# A helical minibinder on the edge of ribonuclease H

## The site: one tyrosine, a strand edge and an acidic corner

I opened with a tyrosine. It was the only aromatic side chain in the patch of the target we were looking at, and it sat on a strand near a stretch of nonpolar residues, with a cluster of acidic ones beyond. The target was a bacterial ribonuclease H, an enzyme that cuts the RNA strand of RNA–DNA hybrids. The binder was a small helical protein of 87 residues. Binding effects here were inferred by computation, never observed, and the structures were computed too.

Target, ribonuclease H: MSKYVGFADGASSGNPGDAGIGIVIKEDGKEVLRVSKSIGVATNNVAEYMAIIKLLEMTDDLEIDEIEIFSDSELAVKQINGEYKINDEKLKELNAKVQSFRSITKFTVTHVGREKNSDADKLAKEGSKRGSKLHNV

Starting binder: MSPREREEEREYARRLQRQGERLAEEIESGKDPEMPRVAAVRLDRAERQVRERAARGVPPELVELLRRSLERFAEDVREGIRRAAAQ

In silico complex, binder last:
């Protein structure tokens, strides 16, 4: 039985600013999928949530039944695990979306230090840069 | 193998066909550019799952059903990719 691990990170150039998400999925320690994507303008906390949501959507698309998810956002992890209150209405909405996946996927979300999330962080920053216009024409 | 276990294998085959059709449609739509990679990963997993079922002694006629379902899955995904590229 294969073991799946996912890494998620969001990045924003401001609060709000040009934002991106980065995702890496591994099967038995081997990378099987990576995503770098622009998500338009968002806050850092919104981007972190959107990365976890996209990871769960892809987990469902892959028919993965169980996954361990790692994030370097202590806020998102603790809100998802019920340890922190959620006062922001947008974050409440995104948290509810994350929780909705529990009916179809068994998952855990665990906080890790940024150095252990470096691939997802790089992908998120790359995604955020695709959303900004750098042309000097 | 019990009648229930045999029906579970047939259900698995039908699910593979539906998944292949769904993924092909998503690829052709072009709405999500990572979907071709997602479909390739799913197909690789499905091929391994069918081999494991054969190794566990699933009857040959059901293994053949599963193999035909895999071929249809792969054909559907390839066609979705071709149609997306023609746009």
């Amino acid at each position: 039985m294969s073991k799946y691990v996912g890494f998620a990170d969001g990045a924003s150039s401001g609060n709000p600013g040009d934002a991106g998400i980065g995702i890496v999925i591994k099967e038995d320690g081997k990378e099987v999928l990576r995503v770098s994507k622009s998500i338009g303008v968002a806050t850092n906390n919104v981007a972190e949530y959107m990365a976890i949501i996209k990871l769960l959507e892809m987990t469902d698309d892959l028919e993965i039944d169980e996954i361990e998810i790692f994030s370097d956002s202590e806020l998102a992890v603790k809100q998802i695990n019920g340890e922190y209150k959620i006062n922001d209405e947008k974050l409440k909405e995104l948290n509810a979306k994350v929780q909705s996946f529990r009916s179809i996927t068994k998952f855990t979300v665990t906080h890790v230090g940024r150095e252990k999330n470096s691939d997802a962080d790089k992908l998120a920053k790359e995604g955020s840069k695709r959303g900004s216009k750098l042309h000097n024409v | 193998m019990s009648p229930r276990e045999r029906e579970e294998e047939r259900e698995y085959a039908r699910r593979l066909q539906r998944q292949g059709e769904r993924l092909a449609e998503e690829i052709e739509s072009g709405k999500d550019p990572e979907m071709p990679r997602v479909a390739a990963v799913r197909l690789d997993r499905a091929e391994r799952q069918v081999r494991e079922r054969a190794a566990r002694g699933v009857p040959p006629e059901l293994v053949e059903l599963l193999r035909r379902s895999l071929e249809r899955f792969a054909e559907d995904v390839r066609e979705g990719i071709r149609r997306a590229a023609a746009q």

The tyrosine was the target's Tyr4. Beside it ran strand residues Val32, Leu33, Arg34, Val35 and Lys37, then Lys54 and Met58 on a helix, and then the corner formed by Asp60, Asp61, Leu62 and Glu63. The binder met this surface mostly with its second helix. Its first helix reached the acidic corner, and the loop between them sat near the target's Lys54. Each candidate was a swap, or a few together, made on the running best, which at first was the starting design.

## Tyr4 and the strand edge

The first candidate put valine in place of Arg45, on the binder's helix 2. The arginine had hydrogen-bonded to the target's Tyr4, rested against its ring, and hydrogen-bonded to the backbone of the target's Leu62. Annotation on this swap: probably a worse binder. The running best stood. The model could not place the valine with any confidence, so there were no new contacts to read. Valine has no polar group in its side chain, so the lost hydrogen bonds were a likely reason.

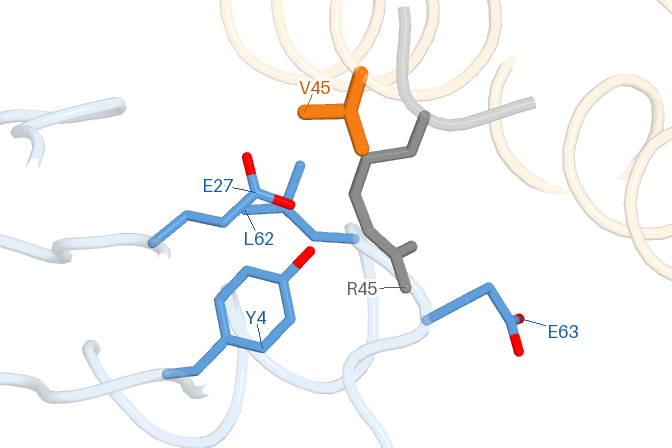
This close-up shows valine (orange) in place of the binder's Arg45 (gray), with the target's Tyr4, Glu27, Leu62 and Glu63 in blue. Dashes in these pictures mark polar contacts in a single prediction; some don't hold up in repeat predictions, and the text doesn't count them.

The next candidate carried three swaps: serine in place of Glu25, aspartate in place of Arg37, and alanine in place of Val41. Glu25, on helix 1, had made no lasting contact. On helix 2, Arg37 had hydrogen-bonded to the backbone of the target's Arg34, and Val41 had nestled against the target's Val32 and Leu62. The way I saw it, the trio was a predicted loss for binding, and it was dropped. Again the modelled placement was too uncertain to interpret, and with three swaps at once, none could be singled out.

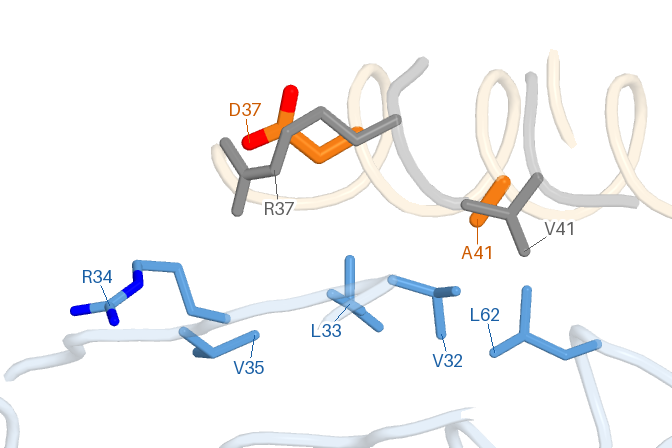
This close-up shows alanine in place of the binder's Val41 and aspartate in place of its Arg37, near the target's Val32, Leu33, Arg34, Val35 and Leu62.

## The first helix and the acidic corner

Then came alanine in place of Leu23, on the binder's helix 1. The leucine had only grazed the target's Asp61. Binding outlook for the swap: likely negative, so the running best was unchanged. No reliable placement came back for the alanine. So light a contact did not explain the result, though the smaller side chain may have cost some nonpolar surface.

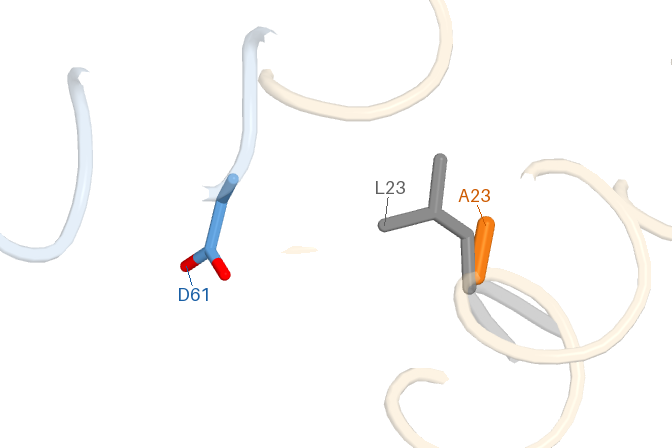
This close-up shows alanine in place of the binder's Leu23, laid onto the earlier design's pose, with the target's Asp61.

The following candidate combined threonine in place of Gln19, glutamate in place of Asp32, and isoleucine in place of Met35. Gln19, on helix 1, had leaned on the target's Glu63. Asp32, in the loop, had formed a salt bridge with the target's Lys54, and Met35, early in helix 2, had sat against the target's Asp61. Annotation on the set: probably a better binder. It became the running best. Thr19 kept its contact with Glu63 and added a hydrogen bond to it. Glu32 bridged both Lys37 and Lys54 of the target, while Ile35 touched Asp61 only lightly. Elsewhere, the binder's Arg15 now met the target's Glu63, and its Glu34 met Lys54. The extra polar contacts may have helped, but the swaps came as a set and their shares stayed unknown.

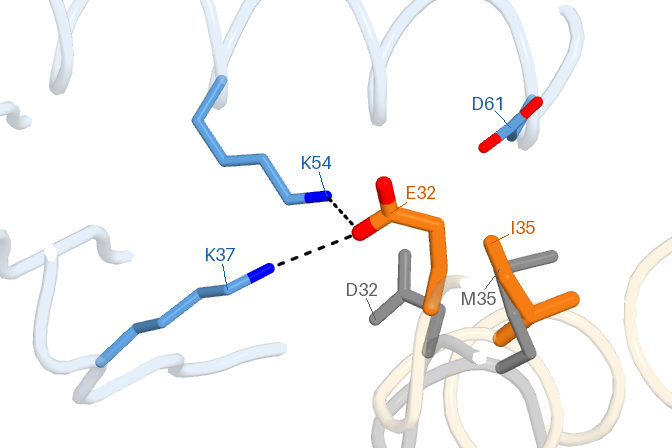
This close-up shows glutamate in place of the binder's Asp32 and isoleucine in place of its Met35, with the target's Lys37, Lys54 and Asp61.

Next was glutamine in place of Leu66, on the binder's helix 3, where the leucine had no steady contact with the target. The way I saw it, this swap was a predicted gain for binding, and it was carried forward. Gln66 did not touch the target either. The binder's Arg22 gained a hydrogen bond to the backbone of the target's Asp61, but Arg15, Glu34 and Arg45 each lost a packing contact. The contacts did not explain the gain.

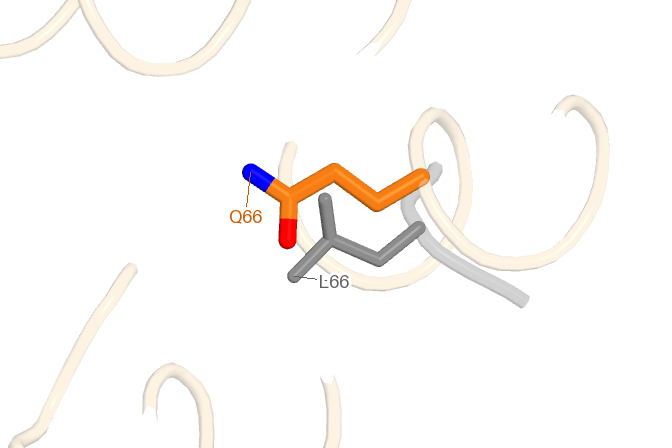
This close-up shows glutamine in place of the binder's Leu66, with no target residue close enough to be drawn.

Back on helix 1, the next swap was lysine in place of Glu26. The glutamate had faced the target's Asp61, negative against negative. Binding outlook: likely positive, and the lysine joined the running best. Lys26 formed a salt bridge with Asp61, and the binder's Leu23 now packed there too. Some contacts went the other way: Arg22 lost its backbone hydrogen bond, and Glu32 gave up the target's Lys37 and came near its Glu57. The simplest inference was charge, with a repulsion turned into an attraction.

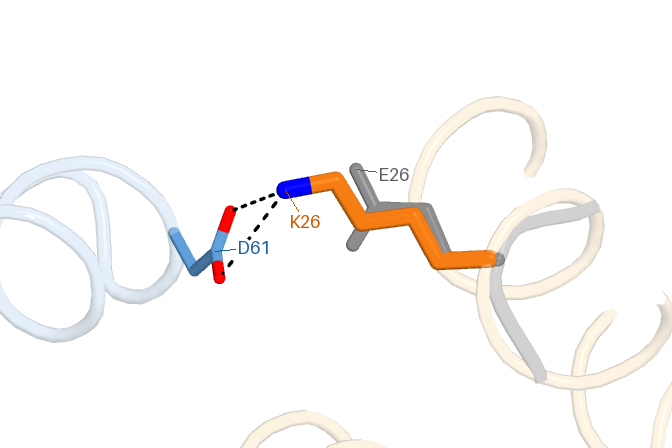
This close-up shows lysine in place of the binder's Glu26, with the target's Asp61.

One turn back along the same helix, a candidate tried tyrosine in place of Arg22. The arginine had held a salt bridge with the target's Asp61. Annotation on the swap: probably a much worse binder. The running best stayed put. Tyr22 found no steady partner, Thr19 lost its contacts with the target's Glu63, and Leu23 came away from Asp61. The binder's Arg42 did pick up a hydrogen bond to the backbone of Asp61, evidently without making up the difference. A neutral side chain could not replace the arginine's charge beside an acid, which was the likely reason.

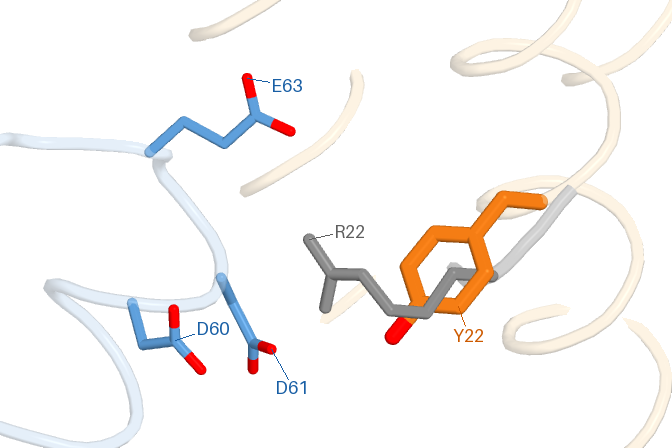
This close-up shows tyrosine in place of the binder's Arg22, with the target's Asp60, Asp61 and Glu63.

## The loop beside Lys54

The loop came up again with aspartate in place of Glu32. The glutamate had bridged the target's Lys54 but also sat near two acids, Glu57 and Asp61. The way I saw it, the swap was a predicted gain for binding, and it was kept. Asp32 held on to Lys54 and was now close to only one acid, Asp61. Arg22 recovered its hydrogen bond to the Asp61 backbone, while Glu34 lost its packing on Lys54. The shorter side chain may have kept the useful charge with less repulsion.

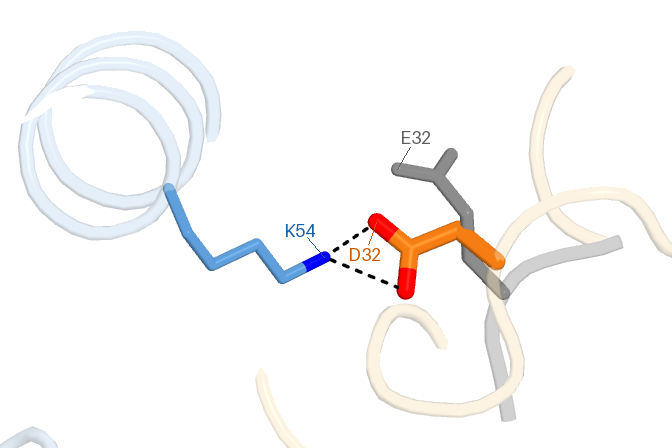
This close-up shows aspartate in place of the binder's Glu32, with the target's Lys54.

The same position was then tested with serine in place of Asp32. The aspartate had its salt bridge to the target's Lys54 and its uneasy closeness to Asp61. Binding outlook: likely negative, and the aspartate stayed. Ser32 made only slight contact with Lys54, although the binder's Glu34 and Val38 gained packing on Lys54 and Leu33 of the target. Serine carries no charge, so the lost salt bridge probably outweighed any relief near Asp61.

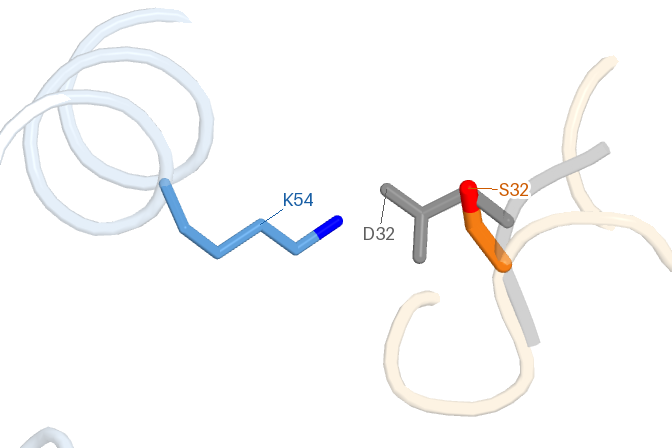
This close-up shows serine in place of the binder's Asp32, with the target's Lys54.

## Helix 3 and the middle of helix 2

On helix 3, a candidate carried glutamate in place of Arg68, a residue with no steady contact with the target. Annotation on the swap: probably a neutral change, and it was not adopted. Glu68 touched nothing on the target either, which fitted a position away from the interface.

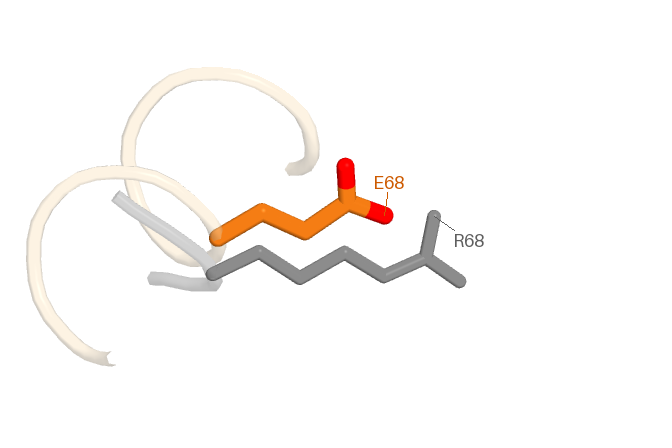
This close-up shows glutamate in place of the binder's Arg68, with no target residue close enough to be drawn.

In the middle of helix 2, glutamine was tried in place of Val41, which had packed against the target's Val32 and Leu62. The way I saw it, this was a large predicted loss for binding, so the valine remained. Gln41 still lay against the same two residues, and the only recorded loss was Arg22's hydrogen bond to the Asp61 backbone. Contact alone was evidently not enough. A polar side chain pressed against nonpolar neighbors was the likely problem.

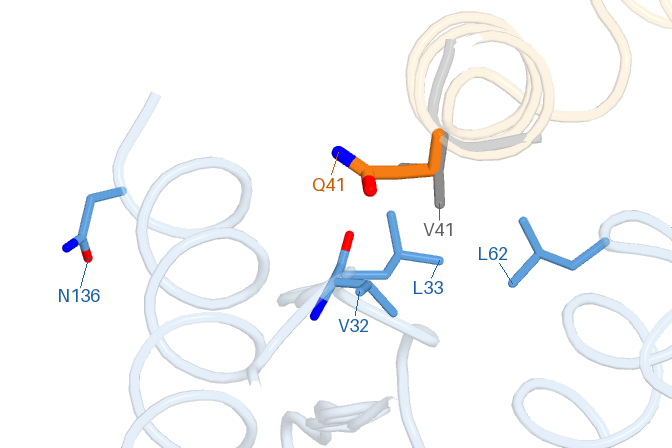
This close-up shows glutamine in place of the binder's Val41, with the target's Val32, Leu33, Leu62 and Asn136.

One turn earlier, lysine was tried in place of Arg37. The arginine had packed on the target's Leu33 and hydrogen-bonded to the backbone of Arg34. Binding outlook: likely neutral, and the arginine was retained. Lys37 kept both contacts, though Leu23 and Lys26 lost packing on the target's Asp61, and the binder's Glu34 lost its salt bridge with the target's Lys37. Both side chains are long and positively charged, which may be why the swap mattered so little.

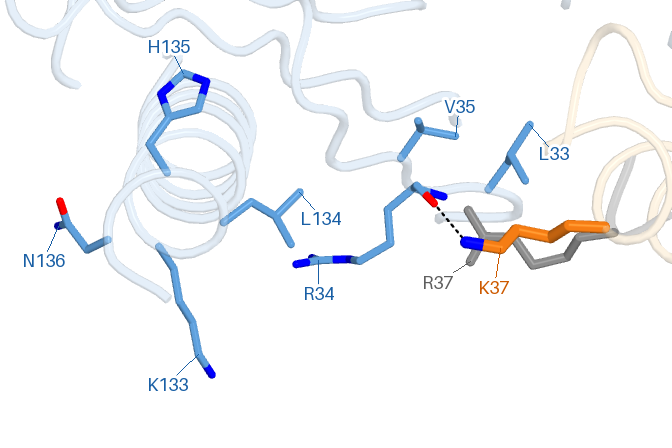
This close-up shows lysine in place of the binder's Arg37, with the target's Leu33, Arg34, Val35, Lys133, Leu134, His135 and Asn136.

The next candidate had glutamate in place of Ile35, which had been resting on the target's Asp61. Annotation on the swap: probably a worse binder, and the running best held. Glu35 brought a second negative charge up to Asp61, and Arg22 lost its backbone hydrogen bond there. Repulsion between the two acids was the natural inference.

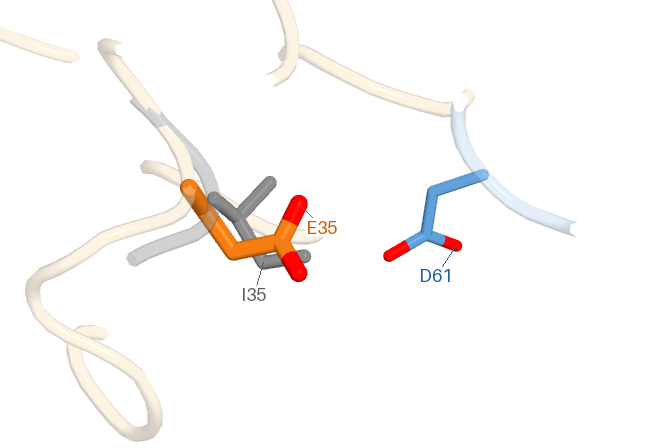
This close-up shows glutamate in place of the binder's Ile35, with the target's Asp61.

Glutamate was also tried in place of Val38, which had packed on the target's Asp61 and Leu62. The way I saw it, this was a large predicted loss for binding, and it was set aside. The binder settled in a different pose, with Glu38 just brushing the target's Lys106. A negative charge was a poor match for a spot beside a leucine and an acid.

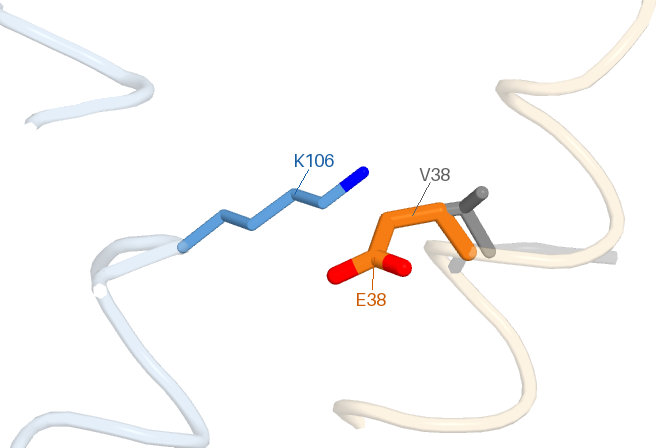
This close-up shows glutamate in place of the binder's Val38, with the old binder laid onto the new pose and the target's Lys106.

Helix 3 returned with arginine in place of Glu75, another residue without steady contact. Binding outlook: likely neutral, and no change was carried forward. Arg75 had no lasting target contact either, so there was little for the swap to alter.

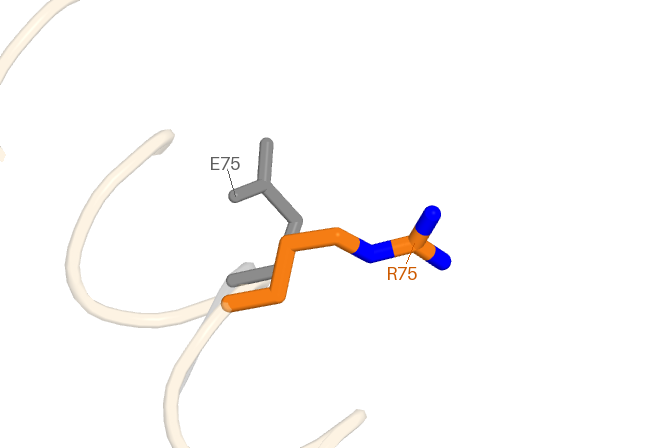
This close-up shows arginine in place of the binder's Glu75, with no target residue close enough to be drawn.

Alanine then stood in place of Glu34, at the start of helix 2. The glutamate had packed on the target's Val35 and bridged its Lys37 and Lys54. Annotation on the swap: probably a neutral change, and the glutamate was left in place. Ala34 made only faint contact with Val35. Two salt bridges had gone at little predicted cost, perhaps because the binder's Asp32 still answered Lys54.

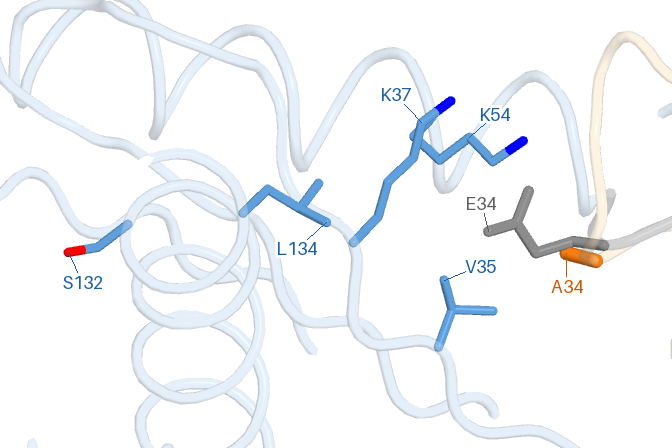
This close-up shows alanine in place of the binder's Glu34, with the target's Val35, Lys37, Lys54, Ser132 and Leu134.

Val38 was revisited with proline in its place. The valine's partners were still the target's Asp61 and Leu62. The way I saw it, the swap was a large predicted loss for binding, and the valine stayed. Pro38 actually touched Leu33, Met58 and Leu62, so its own contacts did not explain the drop. Proline fits poorly inside a helix, which may have been the reason.

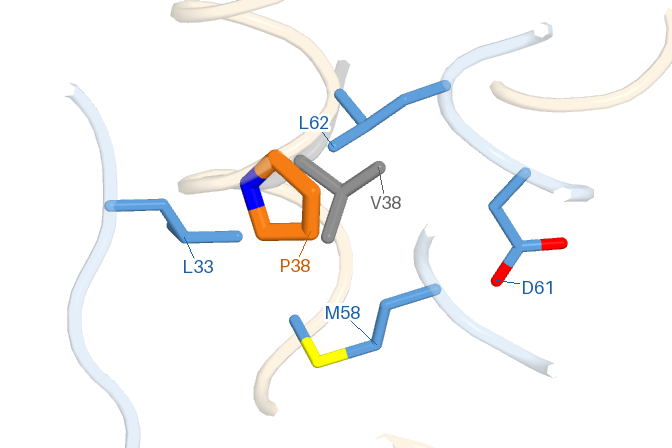
This close-up shows proline in place of the binder's Val38, with the target's Leu33, Met58, Asp61 and Leu62.

## Positive charges facing the corner

On helix 1, methionine was tried in place of Arg15, which had only skimmed the target's Glu63. Binding outlook: likely neutral, and the arginine was kept. Met15 touched Glu63 just as lightly. Leu23 and Lys26 lost packing on the target's Asp61, while Glu34 gained some on Lys54. So slight a contact probably had little to lose.

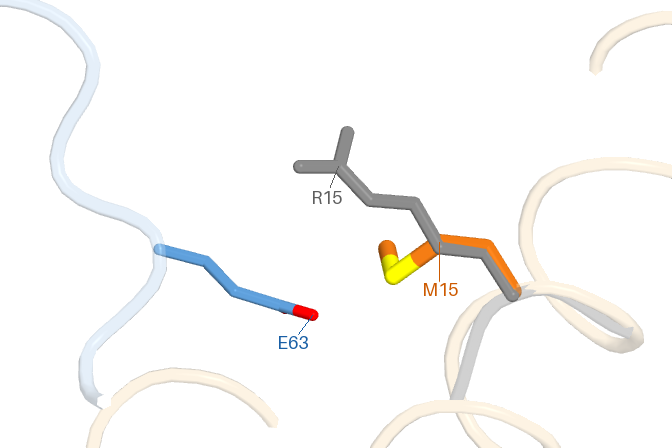
This close-up shows methionine in place of the binder's Arg15, with the target's Glu63.

Another candidate made three swaps: tyrosine in place of Lys26, leucine in place of Arg37, and valine in place of Arg42. Lys26 had packed on and bridged the target's Asp61. Arg37 had packed on Leu33 and hydrogen-bonded to the Arg34 backbone. Arg42 had packed on Leu62, hydrogen-bonded to its backbone, and bridged Glu63. Annotation on the trio: probably a much worse binder, and the running best was untouched. No dependable placement emerged. Three positive charges had gone from a site rich in acids, a likely reason for the group, but the loss could not be divided among them.

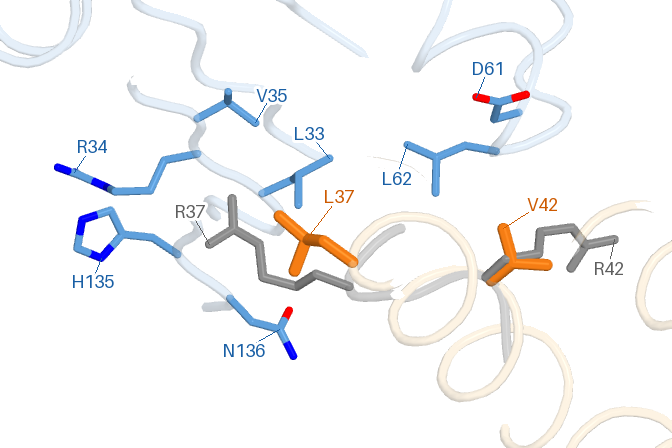
This close-up shows valine in place of the binder's Arg42 and leucine in place of its Arg37, laid onto the earlier design's pose, with the target's Leu33, Arg34, Val35, Asp61, Leu62, His135 and Asn136.

## What this target wanted from a binder

That left the running best as the overall best, predicted to bind far better than the starting design. It differed by Thr19, Lys26, Ile35 and Gln66; position 32 had gone to glutamate and come back to aspartate.

Final binder: MSPREREEEREYARRLQRTGERLAEKIESGKDPEIPRVAAVRLDRAERQVRERAARGVPPELVELQRRSLERFAEDVREGIRRAAAQ

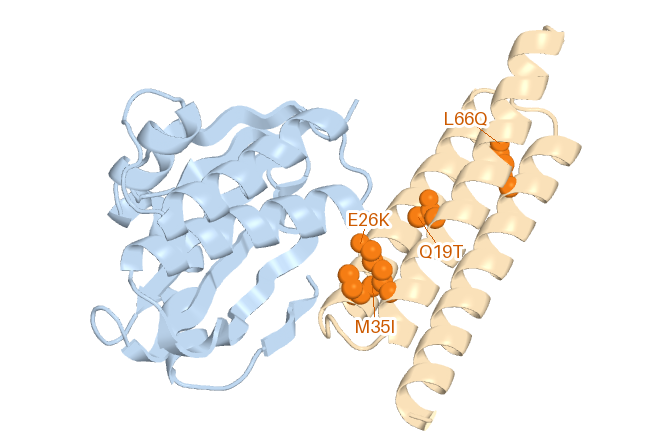
The whole final complex is shown with the target in pale blue, the binder in pale orange, and the side chains that differ from the start as orange spheres.

The predictions favored positive charge on the binder's helix 1 facing the target's Asp61: arginine at 22 and lysine at 26. An acid at 26 or a tyrosine at 22 was disfavored. Leucine was preferred over alanine at 23, for reasons the contacts left unclear. Threonine at 19 and isoleucine at 35 arrived in a group, so their own worth stayed uncertain, but glutamate at 35 was disfavored.

In the loop, the predictions favored a short acid at 32 to meet the target's Lys54. Aspartate did better than glutamate once Lys26 was present, and better than serine.

Along helix 2, they favored valine at 38 and 41 against the nonpolar strip around Leu62, and warned against polar or charged side chains there, and against proline at 38. Arginine at 45 suited Tyr4 better than valine did. Position 37 accepted arginine or lysine; aspartate and leucine there appeared only in losing groups. Arg42 looked useful but was never tested alone, and Arg48, which bridged the target's Glu27, was never changed.

Positions 15, 34, 68 and 75 tolerated the swaps tried. Glutamine at 66 was favored without a visible cause, a reminder that the contacts did not tell the whole story.